The target was a TonB C-terminal domain-containing protein.

Target sequence: MSNKMFANKHYLGLVAALLLSGAASAIEVPATPDSRNCKADYPRAALANEEQGTVSMSLLVSAGGEVKDSRINKSSGSRALDNAALRKLAACKFAPGSKDGAPADTWTRVDYAWKID

Starting nanobody, numbered sequentially rather than by an antibody scheme: QLQLVESGGGLVQPGGSLRLSCAASGFTFSSYSMAWVRQPHGKGLEYIATINEDGDIMYYSDSVKGRFTISRDNAKNTLYLQMNSLKPEDTAMYYCARLTNGPFNRIEYKGQGTQVTVSS

A model of the two together, with the target as the first chain:
Amino acid sequence: MSNKMFANKHYLGLVAALLLSGAASAIEVPATPDSRNCKADYPRAALANEEQGTVSMSLLVSAGGEVKDSRINKSSGSRALDNAALRKLAACKFAPGSKDGAPADTWTRVDYAWKID
Amino acid sequence: QLQLVESGGGLVQPGGSLRLSCAASGFTFSSYSMAWVRQPHGKGLEYIATINEDGDIMYYSDSVKGRFTISRDNAKNTLYLQMNSLKPEDTAMYYCARLTNGPFNRIEYKGQGTQVTVSS
């Protein structure tokens, strides 16, 4: 009788079920930037022209935390401000969103307000 | 000594609006990202919206589909949630939450909540 084959089967089933399910009781947030304060620099031409406004965007954040797709829902009224916010957010690392308790590709809506003061 | 006190909940008909407020004290409010989370009766917590320290970048869950707006007034140490086009599925206890700083997005503190009930 070979004991090696039985030992592998028994240990695999027991260990995997218990240890992998011992997660902390942390509450996860919808997909949000993983980097501190993901803010774009004010584009120089837009600042000189005193352009302001809020751009609304949708970002598709992958289960790995990367932005896979994006779209502008509502322009700030300035293409330069819109593009600056979108480019910065697309380059940010995100904590992924979840679906049914597991990381998943999720859409998140982001409102970015450009204000001079 | 840290306090988060929610208000503005109540009973409202479908399609109605409510504005929730959260008064913060006992910490430097402007140094923290904040969130609104909700818990329907007998269910788990659901994140609704988060807002950065300066109040100029706001993130929303897909479940609210542009009906809700998070905002803050750092001079008044107050967080807000404007809820429009309310639906029965929005019925829940709503909590104001202070998040941990940085990307690990954990609720560090949460208030006692305010009940929102959307029913005919």

All structures and outcomes here were computed by a predictive model, and none was confirmed by experiment.

The first variant replaced D with V at position 56, in the binder's second hypervariable loop, CDR2, and predicted affinity was essentially unchanged. D56 had formed a salt bridge with target K39 and a backbone hydrogen bond with target A113. Valine gave up the charge but kept the backbone bond and rested against target Y112. The pose shifted, moving binder I57 from target K39 to C38 and letting binder E53 hydrogen bond to target S35. The new contacts may have offset the lost ones. The starting sequence remained the working design.

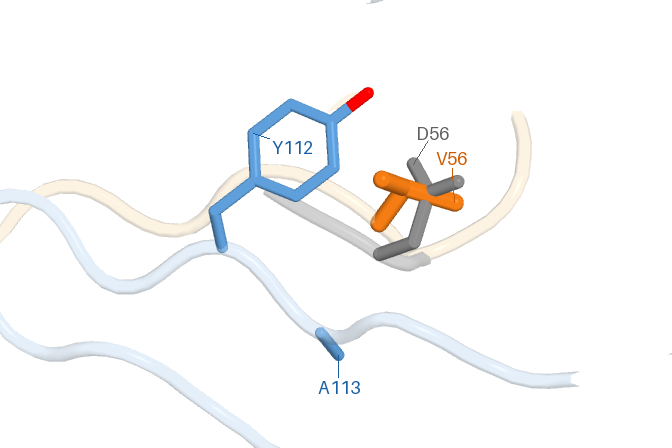
D to V at position 56 near target Y112 and A113, with the old binder laid onto the new pose, the old side chain gray, the new one orange and target residues blue. Only one of the repeated predictions is pictured each time, with dashes for its possible hydrogen bonds; a bond that most other predictions lack is treated as absent in the text.

Replacing I with M at position 107, in CDR3, also left predicted affinity about level. Neither residue made a consistent contact with the target in this pose, so exchanging one hydrophobic side chain for another probably gave the interface little to respond to. I107 was kept.

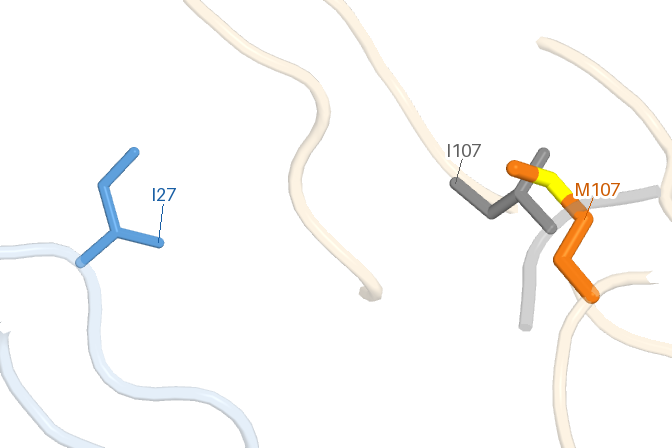
I to M at position 107, shown with target I27.

With S to M at position 33, in CDR1, predicted affinity increased. The short serine had made no lasting contact, whereas methionine reached S35 in a target loop, and the binder settled into a different pose. A longer, flexible side chain may have helped by spanning a gap, although its direct contact could not be separated from the effect of the repositioning. This variant became the working design.

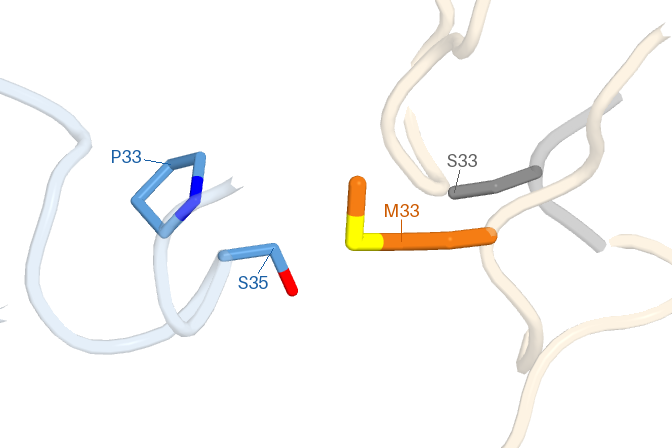
S to M at position 33, shown with target P33 and S35.

Predicted affinity increased again when E was replaced by H at position 53, in CDR2. Glutamate had hydrogen bonded to target S35, while histidine lay against the neighboring R36. As the pose adjusted, binder D56 gained contact with target A113 and binder Y59 with target F94. A histidine ring offers a flat surface to an arginine side chain, but the benefit may also have come from the closer fit elsewhere. H53 joined M33 in the working design.

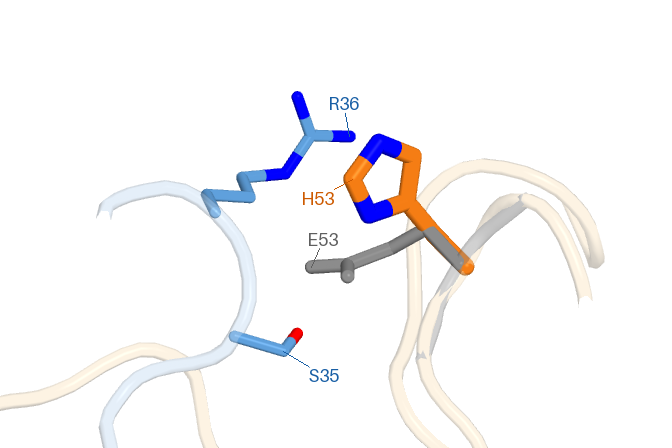
E to H at position 53 near target S35 and R36, with the old binder laid onto the new pose.

The next variant, N to P at position 105 in CDR3, decreased predicted affinity. N105 had made a backbone hydrogen bond with target V29 and further hydrogen bonds to target T32 and the backbone of P33. Proline, which cannot donate a hydrogen bond, only grazed target T32, P33 and S35. The pose moved, separating binder D56 from its packing against target A113 and binder Y59 from target T32. In this loop sequence, proline apparently offered too little in exchange for the polar contacts, and the variant was set aside.

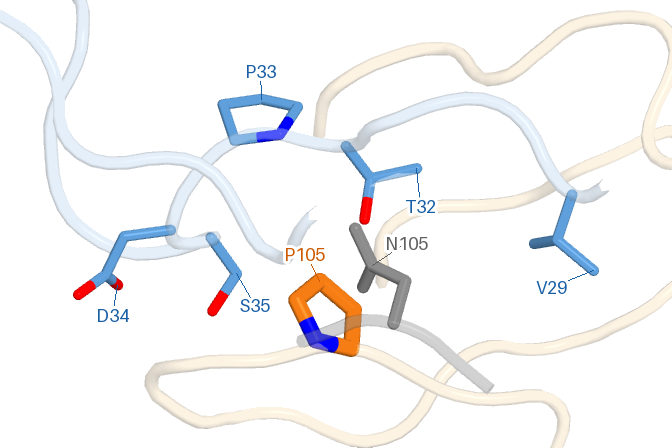
N to P at position 105, shown with target V29, T32, P33, D34 and S35.

One residue earlier, F to M at position 104 decreased predicted affinity. The phenylalanine had touched target E28, F94 and A95, of which methionine retained only A95. In the altered pose, binder Y47 lost target V29, binder T50 and Y59 lost target T32, and binder D62 came close to the similarly charged target E28. The broad, rigid ring probably supported an arrangement that a flexible chain could not. F104 stayed.

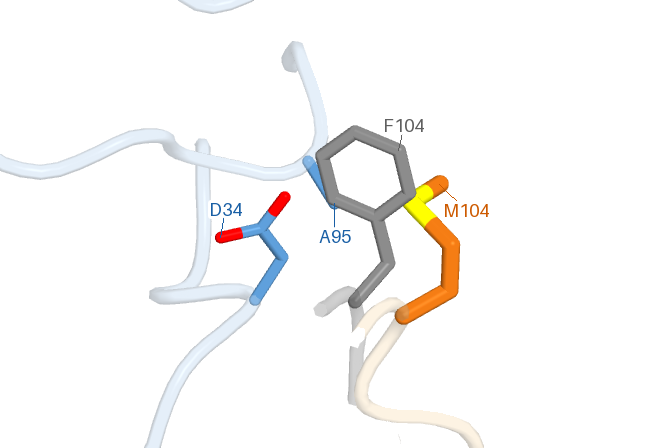
F to M at position 104 near target D34 and A95, with the old binder laid onto the new pose.

Shortening I to V at position 57, at the end of CDR2, brought a decrease in predicted affinity. Isoleucine had reached both K39 in a target loop and Y112 on a target strand, while valine reached only Y112. The adjacent binder D56 also stopped packing against target A113. Valine is just one carbon smaller, which suggested that the site depended on a close hydrophobic fit. The working design retained I57.

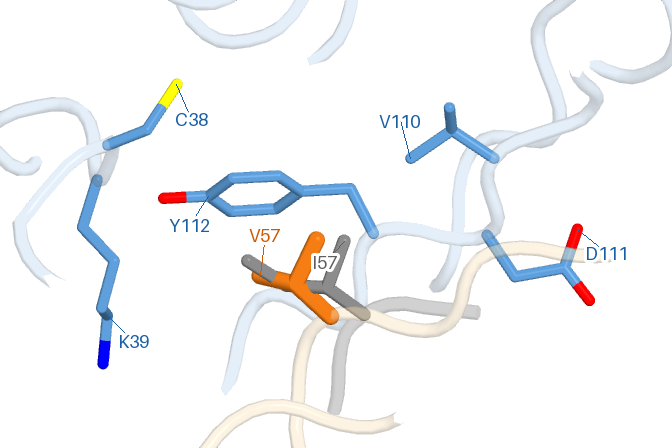
I to V at position 57, shown with target C38, K39, V110, D111 and Y112.

A combined variant carried H to E at position 53, I to L at position 57 and N to Q at position 105, and predicted affinity decreased sharply. E53 traded contact with target R36 for the earlier hydrogen bond to S35. L57 kept target Y112 but missed K39, and Q105 bonded to target T32 but no longer to V29 or P33. The shifted pose also cost binder T50 and Y59 some of their packing. Reversing the favorable histidine replacement probably contributed, but the share of each change was unknown. None was carried forward.

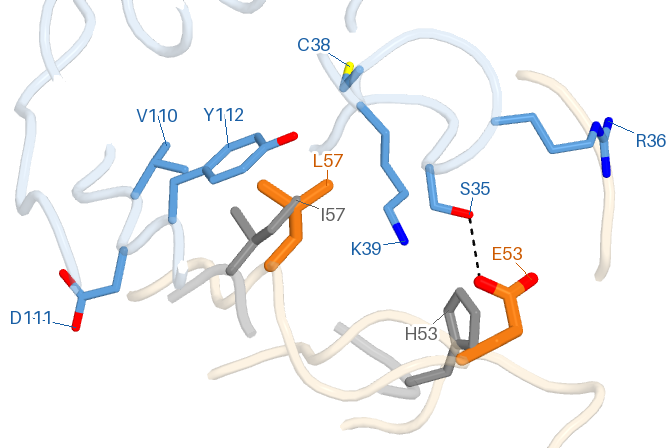
I to L at position 57 and H to E at position 53, with target residues including S35, R36, K39 and Y112.

Predicted affinity decreased with M to W at position 33. In the working design as it then stood, M33 no longer had a steady target partner, while tryptophan pressed against target P33 and S35. However, the binder moved and its T50 lost contact with target T32. The large ring may have made its local contacts at the expense of the overall fit, so M33 was retained.

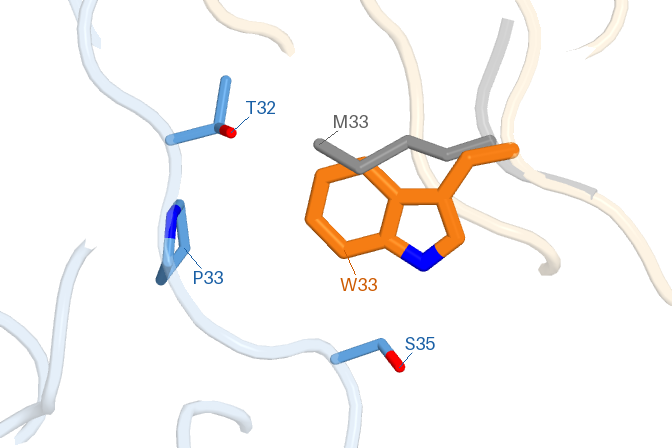
M to W at position 33, shown with target T32, P33 and S35.

Changing N to D at position 105 produced a large decrease in predicted affinity. Aspartate kept none of the hydrogen bonds to target V29, T32 and P33. The pose changed too, drawing binder T50 and Y59 away from target T32, and Y59 away from target F94. Aspartate resembles asparagine in shape, but it carries a negative charge and lacks the side-chain hydrogen bond donor. Either difference could have made it a poor partner for this loop. The replacement was dropped.

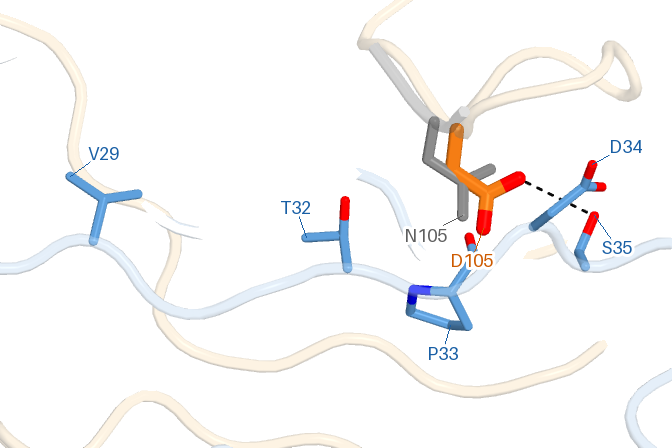
N to D at position 105, shown with target V29, T32, P33, D34 and S35.

Together, S to K at position 31 in CDR1, with L to M at position 99 and I to A at position 107 in CDR3, decreased predicted affinity. Binder S31 had made a backbone-mediated hydrogen bond to target R36, L99 had rested against target V29, and I107 by now shared a backbone bond with target I27. K31 and A107 held no stable contacts, and M99 merely brushed target T32 in a shifted pose. With losses at every altered site, no single replacement could be blamed. The working design stood.

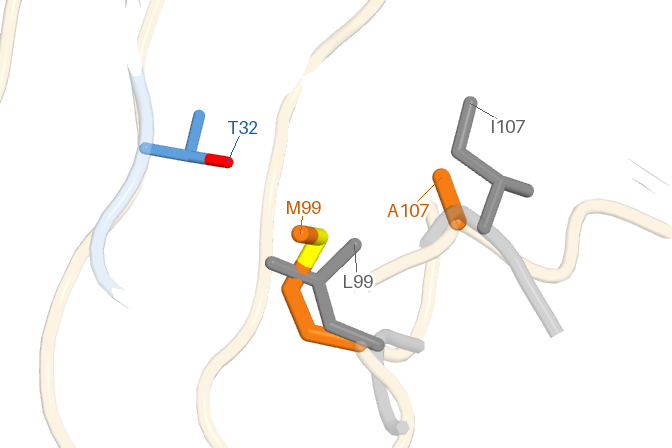
I to A at position 107 and L to M at position 99 near target T32, with the old binder laid onto the new pose.

Another variant combined M to H at position 33, N to S at position 52 and G to I at position 102, one in each CDR. Predicted affinity decreased steeply. The original residues had contributed little direct contact, only a glancing approach of G102 to target D34, and among the new ones only H33 skimmed target R36. The pose moved, with binder I57 losing target K39 and binder D56 gaining a salt bridge to target K115. These contacts did not readily explain so large a decrease. The variant was discarded.

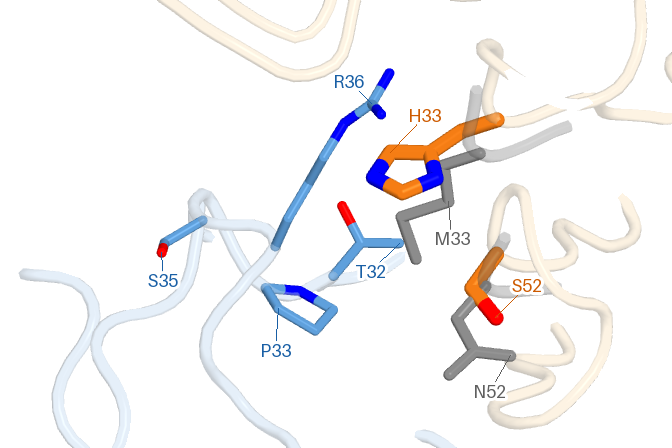
M to H at position 33 and N to S at position 52, shown with target T32, P33, S35 and R36.

For Y to P at position 59, in the strand following CDR2, predicted affinity decreased greatly. Tyrosine had spanned target T32, P33, F94 and V110, linking the target's loops to its strand. The variant could not be placed reliably on the target, so its contacts were unknown. Proline removed the aromatic surface and probably distorted the binder strand, where M58 and Y60 made backbone hydrogen bonds with target D111 and R109. Y59 was kept.

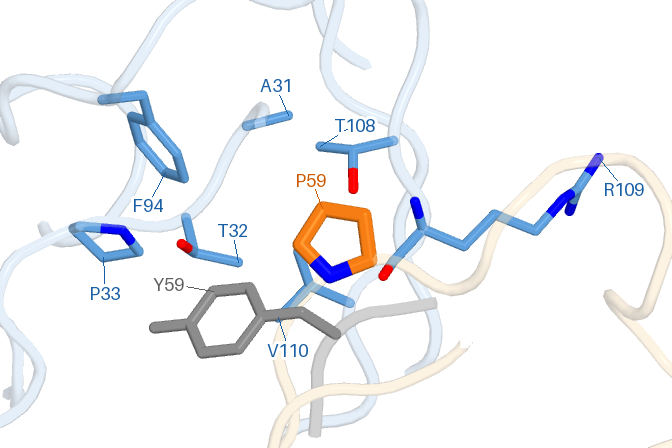
Y to P at position 59, laid onto the earlier design's pose, with target residues including T32, P33, F94 and V110.

Within CDR3, T to A at position 100, N to K at position 101 and N to P at position 105 were made together, and predicted affinity increased. Positions 100 and 101 had no persistent target contact before or after. P105 preserved the backbone hydrogen bond with target V29, necessarily as the acceptor, and its ring lay against target T32. Because proline alone had been unfavorable, one or both accompanying replacements may have reshaped the loop to accommodate it. All three entered the working design.

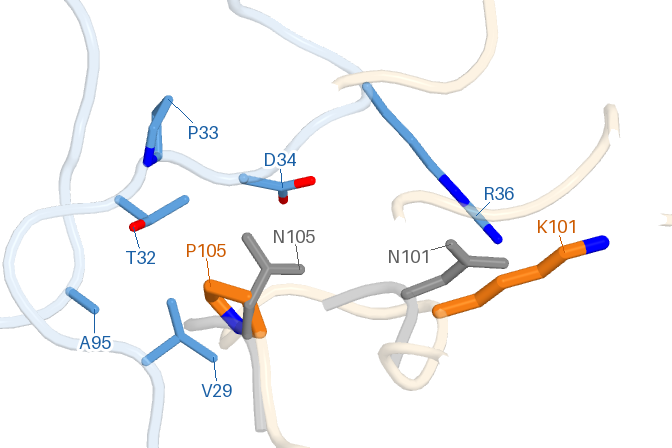
N to P at position 105 and N to K at position 101, shown with target V29, T32, P33, D34, R36 and A95.

The combination of D to Y at position 54, I to N at position 57 and M to I at position 58 decreased predicted affinity severely. Binder D54 had formed a salt bridge with target K39, I57 had contacted target K39 and Y112, and M58 had both lain against target D111 and paired with its backbone. No trustworthy pose emerged for the variant. Removing a charge and making a hydrophobic position polar were plausible causes, but neither was isolated here. The working design was unchanged.

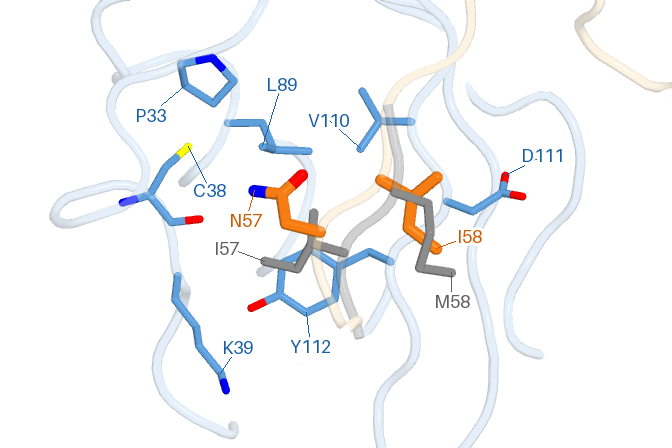
I to N at position 57 and M to I at position 58, laid onto the earlier design's pose, with target residues including K39, D111 and Y112.

When D was replaced by Y at position 56, predicted affinity decreased sharply. Tyrosine lost the salt bridge but kept the backbone bond to target A113 and touched target K39, Y112 and K115. As the binder shifted, its T50 lost target T32, and both L99 and P105 lost their links to target V29. Valine had been tolerated here in the starting design, so the bulk of the ring was a likelier cause than the missing charge alone. D56 remained.

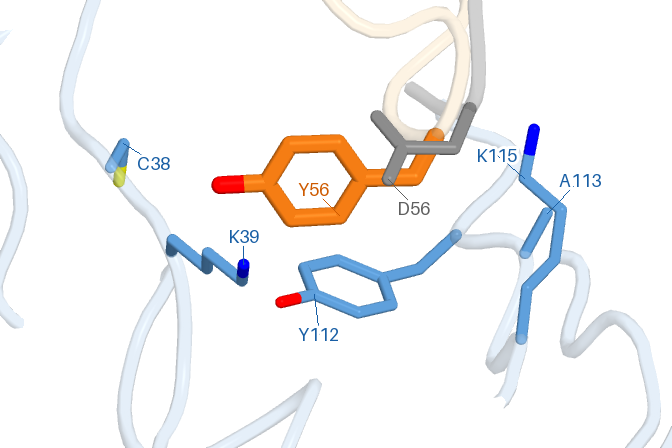
D to Y at position 56, shown with target C38, K39, Y112, A113 and K115.

Replacing I with D at position 107 led to a large decrease in predicted affinity. In the working design, I107 now nestled against I27 in a target helix, whereas aspartate found no stable partner. The pose changed, breaking the links from binder L99 and P105 to target V29 and from binder Y60 to target T108. Together with the earlier tolerance of methionine, this suggested that a hydrophobic side chain suited the site much better than a short, charged one. I107 was retained.

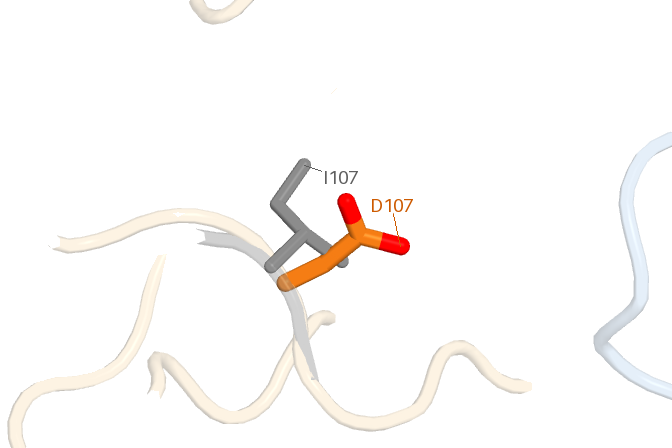
I to D at position 107, with the old binder laid onto the new pose and no target residue near enough to draw.

With L to F at position 99, at the base of CDR3, predicted affinity decreased greatly. Leucine had contacted target V29, but phenylalanine did not engage the target consistently. Binder P105 lost its backbone bond to target V29, binder R106 lost target E28, and binder T50 lost target T32. Both side chains are hydrophobic, so the larger ring probably disturbed the local shape of CDR3. L99 stayed.

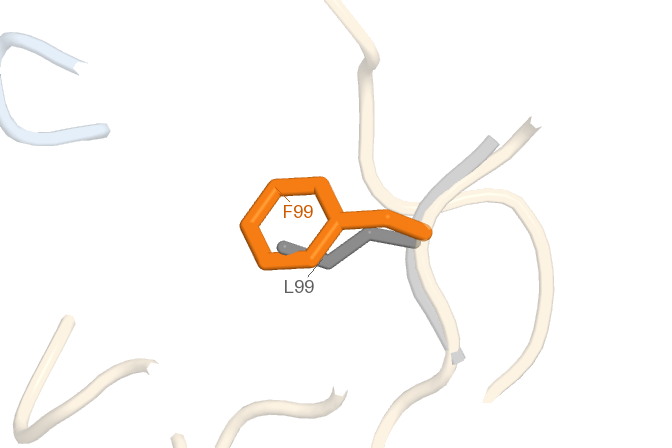
L to F at position 99, with the old binder laid onto the new pose and no target residue near enough to draw.

The best design overall carried S to M at position 33, E to H at position 53, T to A at position 100, N to K at position 101 and N to P at position 105. Its predicted affinity was far above that of the start, and its interface was modelled with confidence.

Final sequence: QLQLVESGGGLVQPGGSLRLSCAASGFTFSSYMMAWVRQPHGKGLEYIATINHDGDIMYYSDSVKGRFTISRDNAKNTLYLQMNSLKPEDTAMYYCARLAKGPFPRIEYKGQGTQVTVSS

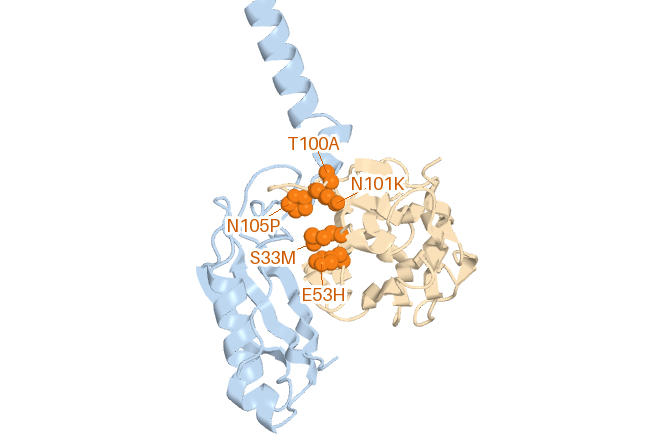
The whole final complex, with the target pale blue, the binder pale orange and side chains that differ from the start as orange spheres.

The predictions favored a binder that paired the backbone of positions 56, 58 and 60 with the target strand at A113, D111 and R109. Around that pairing, they favored isoleucine at 57 and the aromatic Y59, with acidic D54 and D56 facing target K39, although valine was tolerated at 56. Near target I27, V29 and P30, the preferred binder surface was hydrophobic, built from L45, Y47, L99 and I107. Flexible methionine at 33, histidine at 53 and phenylalanine at 104 outperformed the alternatives tried. Position 105 did best when it kept its backbone bond to target V29, as asparagine or as proline accompanied by A100 and K101. The predictions disfavored bulky aromatic replacements at 33, 56 and 99, a shorter side chain at 57, negative charge at 105 or 107, and proline within the paired strand at 59.